The starting design was a nanobody modelled against Rpo5, a subunit of the archaeal DNA-directed RNA polymerase. It sat with all three CDR loops on the target. No binding was measured: every structure and outcome described here came from prediction. Residues are numbered sequentially along each chain, not by an antibody scheme.

Target sequence: MPKKSKKKKVEKGKKEKLRSHSEIDITQHYLVPKHEILSEEEKKELLEKYKVKLEDLPKILITDPAISKLNPKPGDIVRIVRMDPVAGESVYYRVVIEE

Starting nanobody: EVQLVESGGGLVQPGGSLRLSCAASGGTIRSSEIGWFRQAPGKEREFVAAIIVALGLPAYADSVKGRFTISADNSKNTAYLQMNSLKPEDTAVYYCAKDKFNRWADWGQGTLVTVSS

In CDR1, Arg30 formed a salt bridge with the target's Asp56, and Glu33 paired with its Arg82 and Arg94. CDR2 laid nonpolar side chains over target residues including Tyr50, Pro58, Tyr92 and Tyr93. In CDR3, Asp99 and Asn102 converged on the target's Arg94, Phe101 covered its Lys59, Leu61 and Ile97, and Arg103 paired with its Asp64.

The first design combined L55Y and R103H, which seemed to leave predicted affinity far below that of the start. Leu55 had nestled among the target's Tyr50, Val52 and Leu57. A rigid ring may have fitted poorly there, and histidine would hardly sustain the salt bridge to Asp64, but no reliable complex emerged to show which mattered.

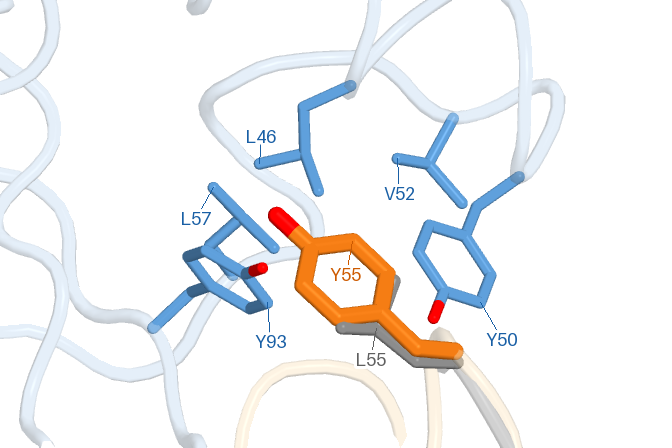
L55Y overlaid on the earlier pose near target Tyr50, Val52 and Leu57, with the old side chain gray, the new one orange and target residues blue. These views use one predicted model apiece and draw its polar contacts as dashes; a bond that most other predictions lack is treated as absent in the text.

In the L55M variant, predicted recognition improved over the start. Methionine kept the leucine's partners and also reached the target's Leu46 and Tyr93, although Asp99 no longer lay as closely against Arg94. A longer, flexible chain probably filled this hydrophobic site more fully. This design became the current lead.

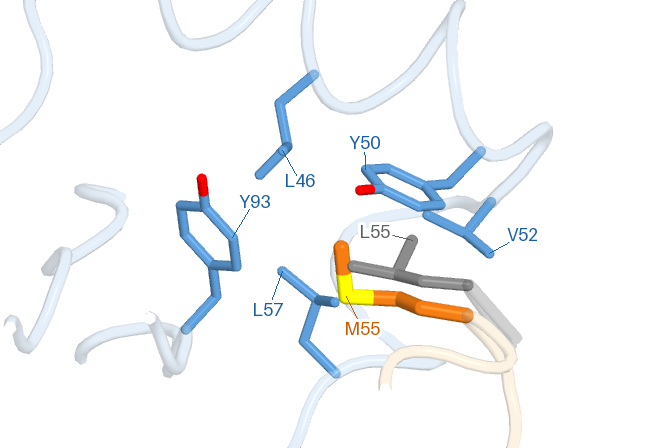
L55M among target Leu46, Tyr50, Val52, Leu57 and Tyr93.

F101Y with W104Y was expected to improve binding. Tyr101 stayed on the target's Lys59 and Leu61 but left Ile97, while Tyr104 settled against its Ile26, where tryptophan had only grazed Thr27. The binder shifted, restoring Asp99's close fit to Arg94 but losing Arg103's salt bridge and Asn102's backbone hydrogen bond to Lys59. Better seating of CDR3 may have outweighed those losses. Neither edit could be credited alone, and both entered the current lead.

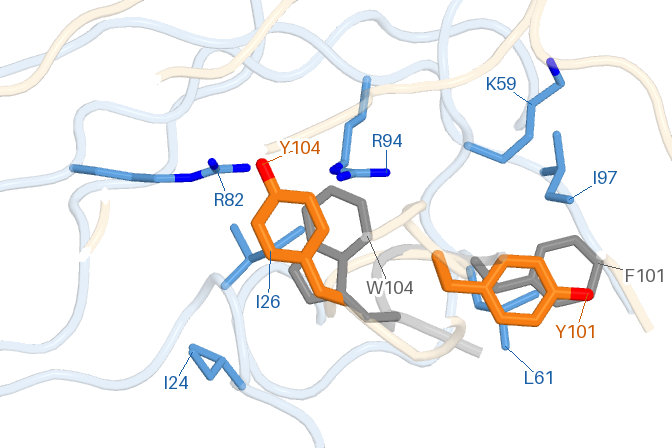
F101Y and W104Y near target Ile26, Lys59, Leu61 and Ile97.

If D99G was made, the binder was predicted to bind far worse. Glycine offered nothing in place of aspartate's salt bridge to the target's Arg94, and the nanobody adopted a different pose. The charge pair probably anchored CDR3, though glycine may also have loosened the loop.

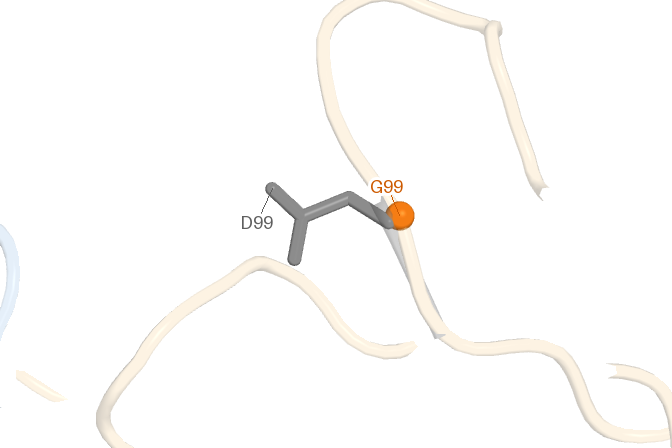
D99G, with the old binder overlaid on the new pose and no target residue near enough to draw.

Y101S with Y104K appeared to lower predicted affinity sharply. Serine still touched the target's Lys59 and Leu61, but lysine lost the hold on Ile26. The pose moved, and although Arg103 recovered its salt bridge, Asn102 lost its hydrogen bond to the target's His35. Giving up both aromatic rings plausibly buried too little surface.

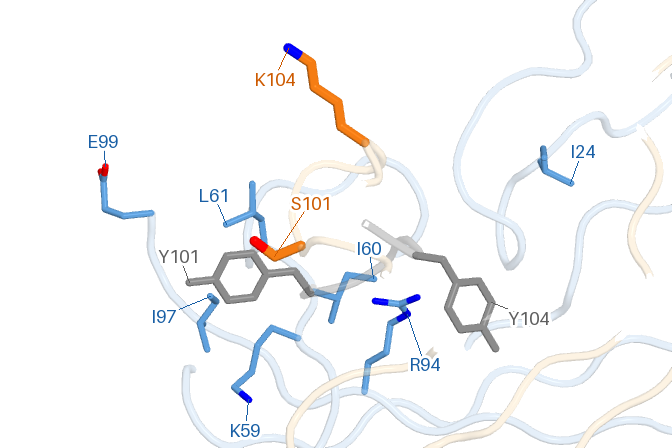
Y101S and Y104K near target Lys59, Ile60 and Leu61.

In the T28A variant, predicted recognition was about equal to that of the current lead. Neither side chain at this CDR1 position engaged the target consistently, and losing a framework contact between Phe47 and the target's Ala87 apparently cost little. The edit was not kept.

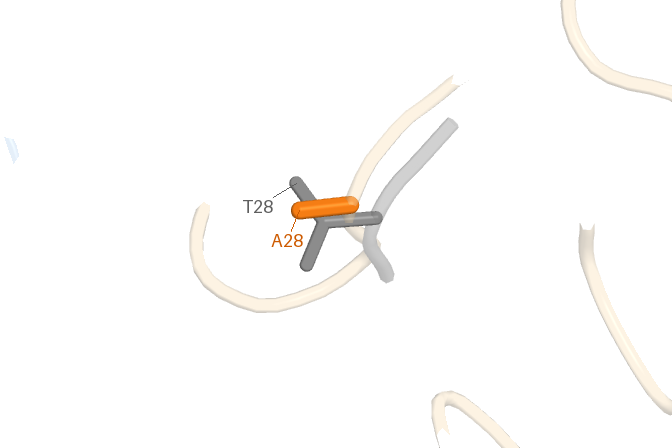
T28A, with no target residue near enough to draw.

I52G with N102H was expected to weaken binding greatly. Ile52 had rested against the target's Pro58, Tyr92 and Tyr93, all of which glycine abandoned. His102 still touched its Ile60 but lacked asparagine's hydrogen bonds to Ile26, His35 and Arg94. Either the hydrophobic or the polar loss could have been responsible.

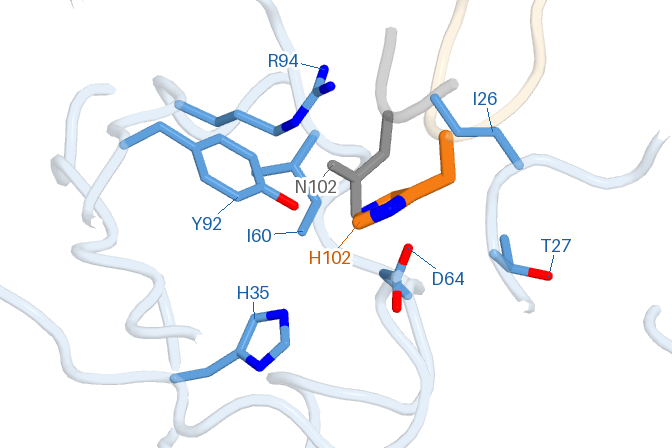
N102H near target Ile26, His35, Ile60 and Arg94.

With E33Y and Y101L in place, the binder was predicted to bind much worse. Tyr33 traded glutamate's salt bridges for contact with the target's Pro58, Tyr92 and Arg94 and a hydrogen bond to the Tyr93 backbone. Leu101 kept its predecessor's partners. The pose shifted and Ile52 parted from Tyr92, suggesting that the new ring crowded its neighbour, though the leucine may have contributed.

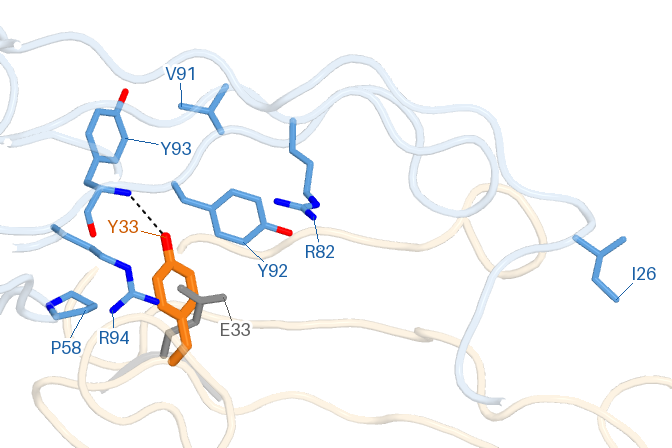
E33Y near target Pro58, Arg82, Tyr92 and Arg94.

I52Q with Y104L seemed to leave predicted affinity far lower. Glutamine still lay against the target's Pro58 and Tyr92 and bonded to the Tyr93 backbone, but leucine lost Ile26 and the binder moved. The new hydrogen bond apparently could not offset a polar group on a hydrophobic patch, the missing ring, or both.

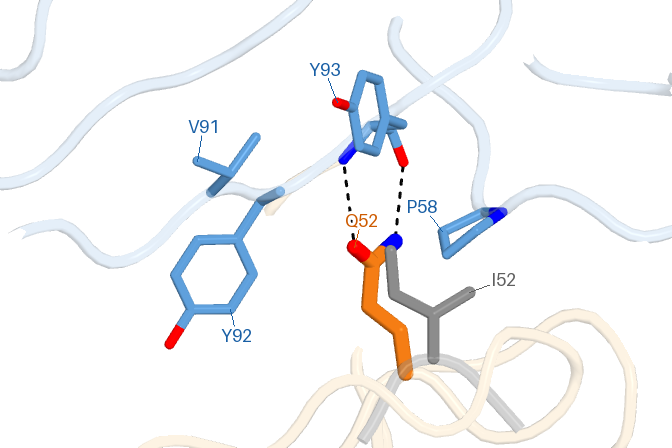
I52Q beside target Pro58, Tyr92 and Tyr93.

In the variant carrying S31L and E33Q, predicted recognition improved. Leu31 met the target's Asp56 as serine had, with a larger side chain. Gln33 remained against Tyr92 and replaced the salt bridges with a hydrogen bond to Arg94. A neutral amide may be cheaper to bury than a carboxylate, but the contacts did not clearly explain the gain. Both edits joined the current lead.

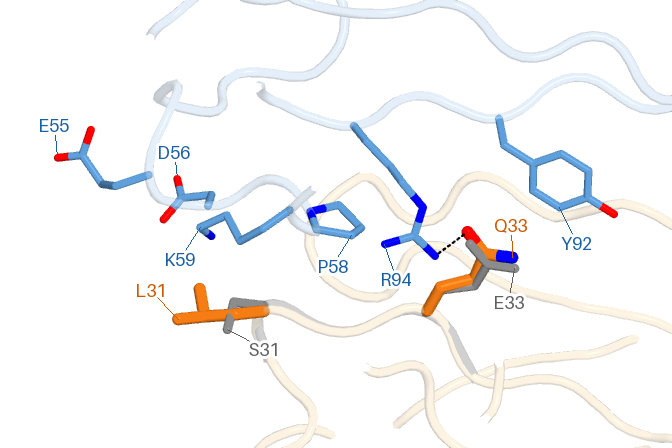
S31L and E33Q near target Asp56, Tyr92 and Arg94, with the old binder overlaid on the new pose.

A59L was expected to weaken binding severely, and no dependable pose was found. Alanine's methyl group had sat against the target's Tyr92, where there was probably no room for a branched chain.

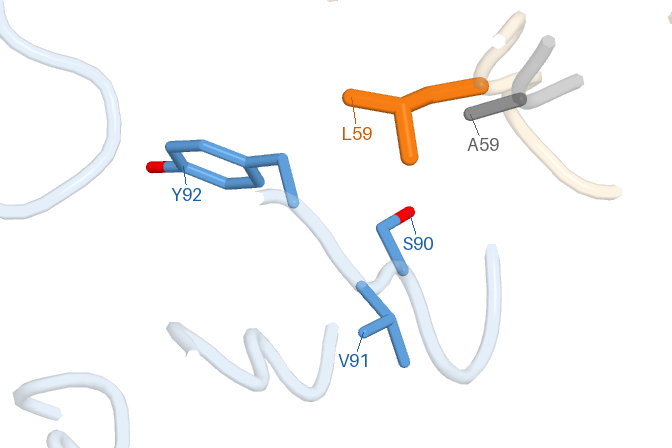
A59L beside target Ser90, Val91 and Tyr92.

If R30Y and L57I were made, the binder was predicted to bind far worse. Arg30 had paired with the target's Asp56, and the binder's Leu57 had touched Tyr50 and Tyr93. The complex was too uncertain to separate the loss of charge from the change in branching.

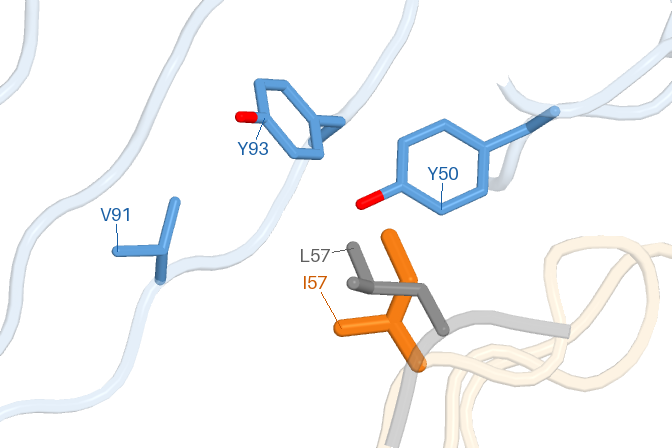
L57I near target Tyr50, Val91 and Tyr93.

N102R appeared to reduce predicted affinity greatly, leaving the binder without a settled position. Asparagine had lain against the target's Ile60 while hydrogen bonding to His35 and Arg94. Arginine was probably too long, and would have brought positive charge close to Arg94.

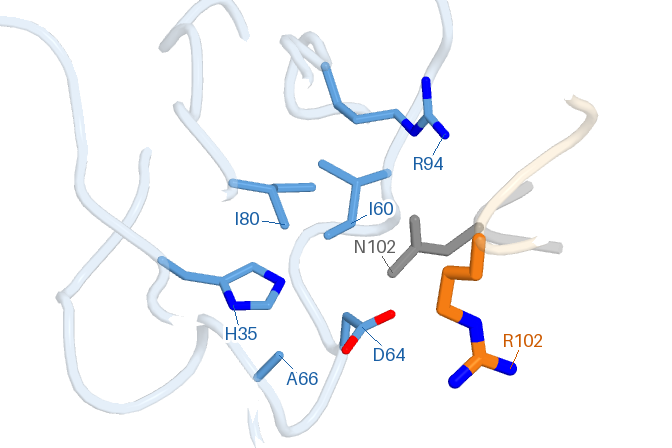
N102R near target His35, Ile60 and Arg94.

In the variant with Y101V and R103H, predicted recognition was far poorer, and no trustworthy pose emerged. Tyr101 had covered the target's Lys59 and Leu61, with its backbone bonded to Arg94, whereas Arg103 had no lasting partner by then. This pointed toward valine, although histidine could have disturbed the loop.

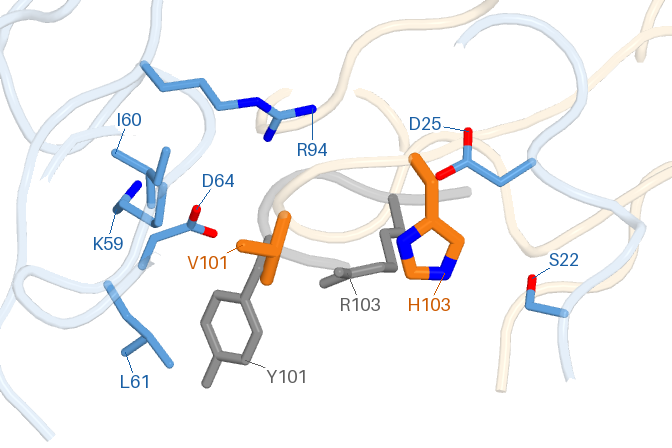
Y101V and R103H near target Lys59, Leu61, Asp64 and Arg94.

L57M with Y101K was expected to weaken binding drastically. Methionine altered the shape presented to the target's Tyr50 and Tyr93, while lysine put a positive charge where a ring had met Lys59. Repulsion was plausible, but the placement was too uncertain to confirm it.

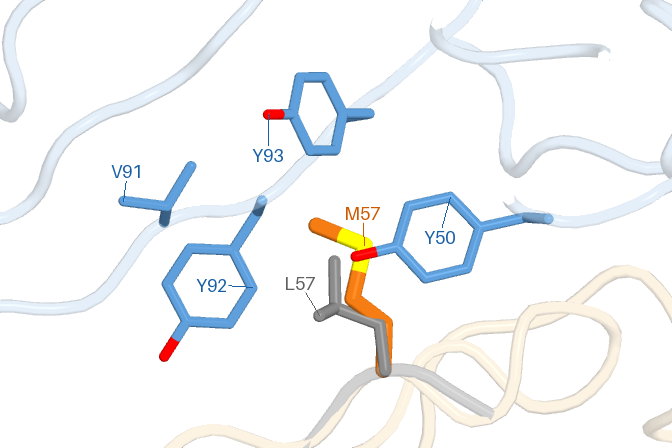
L57M overlaid on the earlier pose near target Tyr50 and Tyr93.

With L31R and N102Q, the binder was predicted to bind about equally well. Arg31 stayed against the target's Asp56 and bonded to the Glu55 backbone. Gln102 preserved the links to His35, Ile60 and Arg94, and also engaged Ile26 and Thr27. Retaining an amide probably kept this network intact, but the added contacts brought no evident gain, and the current lead stood.

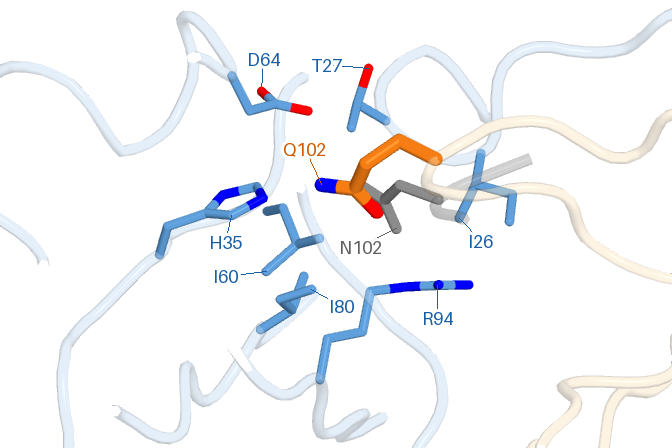
N102Q near target Ile26, Thr27, His35, Ile60 and Arg94.

Q33T with I52L seemed to leave predicted affinity much lower, with no convincing complex. Threonine may have been too short to reach the target's Arg94, and leucine may have fitted Pro58, Tyr92 and Tyr93 less well than isoleucine.

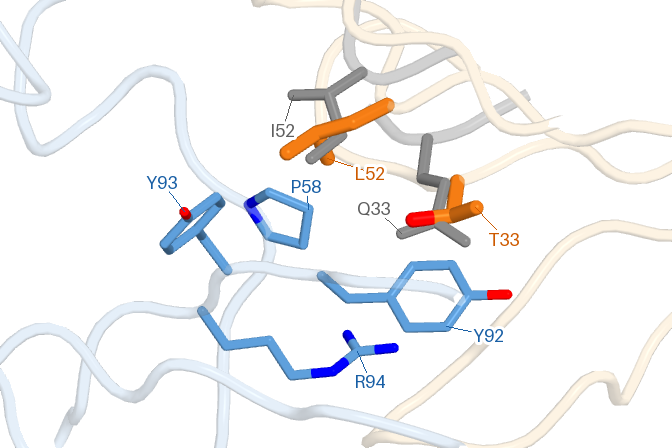
Q33T and I52L near target Pro58, Tyr92, Tyr93 and Arg94.

In the variant with A50N and L57T, predicted recognition was far poorer and the pose unresolved. The binder's Ala50 had only brushed the target's Tyr92, and its Leu57 had lain against Tyr50 and Tyr93. Polar replacements probably suited this aromatic surface badly.

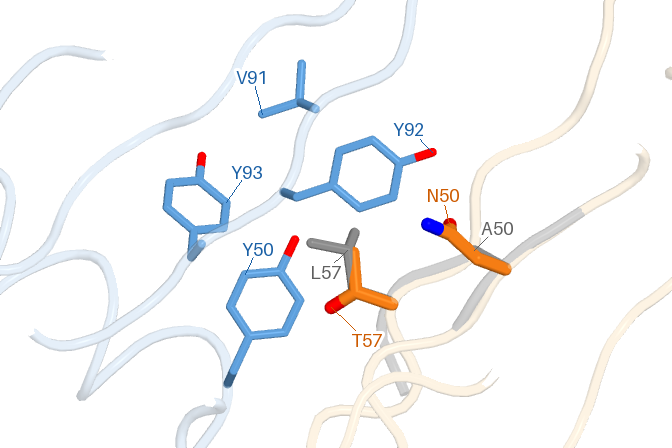
A50N and L57T overlaid on the earlier pose near target Tyr50, Tyr92 and Tyr93.

The best design overall carried S31L, E33Q, L55M, F101Y and W104Y. It was predicted to bind far better than the start, through a confidently modelled interface.

Final nanobody: EVQLVESGGGLVQPGGSLRLSCAASGGTIRLSQIGWFRQAPGKEREFVAAIIVAMGLPAYADSVKGRFTISADNSKNTAYLQMNSLKPEDTAVYYCAKDKYNRYADWGQGTLVTVSS

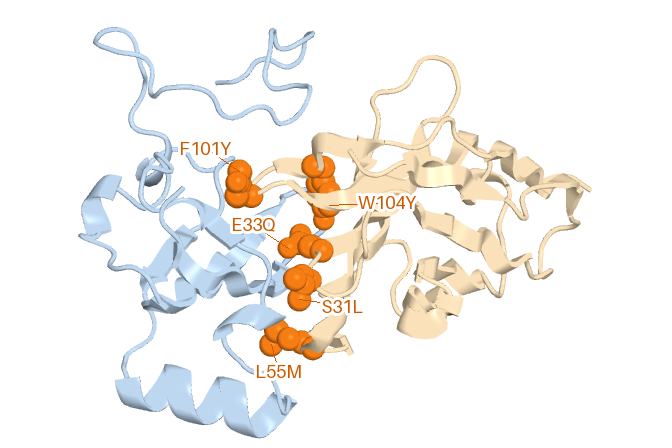
The final complex, with the target pale blue, the binder pale orange and the changed side chains as orange spheres.

The predictions favored a close nonpolar fit from CDR2: flexible methionine at 55 among the target's Leu46, Tyr50 and Val52, small alanine at 59 against Tyr92, and isoleucine at 52 and leucine at 57 beside Tyr93. Around the target's Arg94 they favored aspartate at binder position 99 and amides at 33 and 102. The lead also held Arg30 against the target's Asp56, Tyr101 over its Lys59 and Leu61, and Tyr104, whose contact with Ile26 did not persist in the final model. Positions 28 and 31 appeared more forgiving.

The clearest things to avoid, on these predictions, were removing Asp99, enlarging Ala59 and placing arginine at 102. Designs that replaced Ile52 or Leu57, or gave up the rings at 101 or 104, also fared badly, though always with a second edit that may have shared the blame.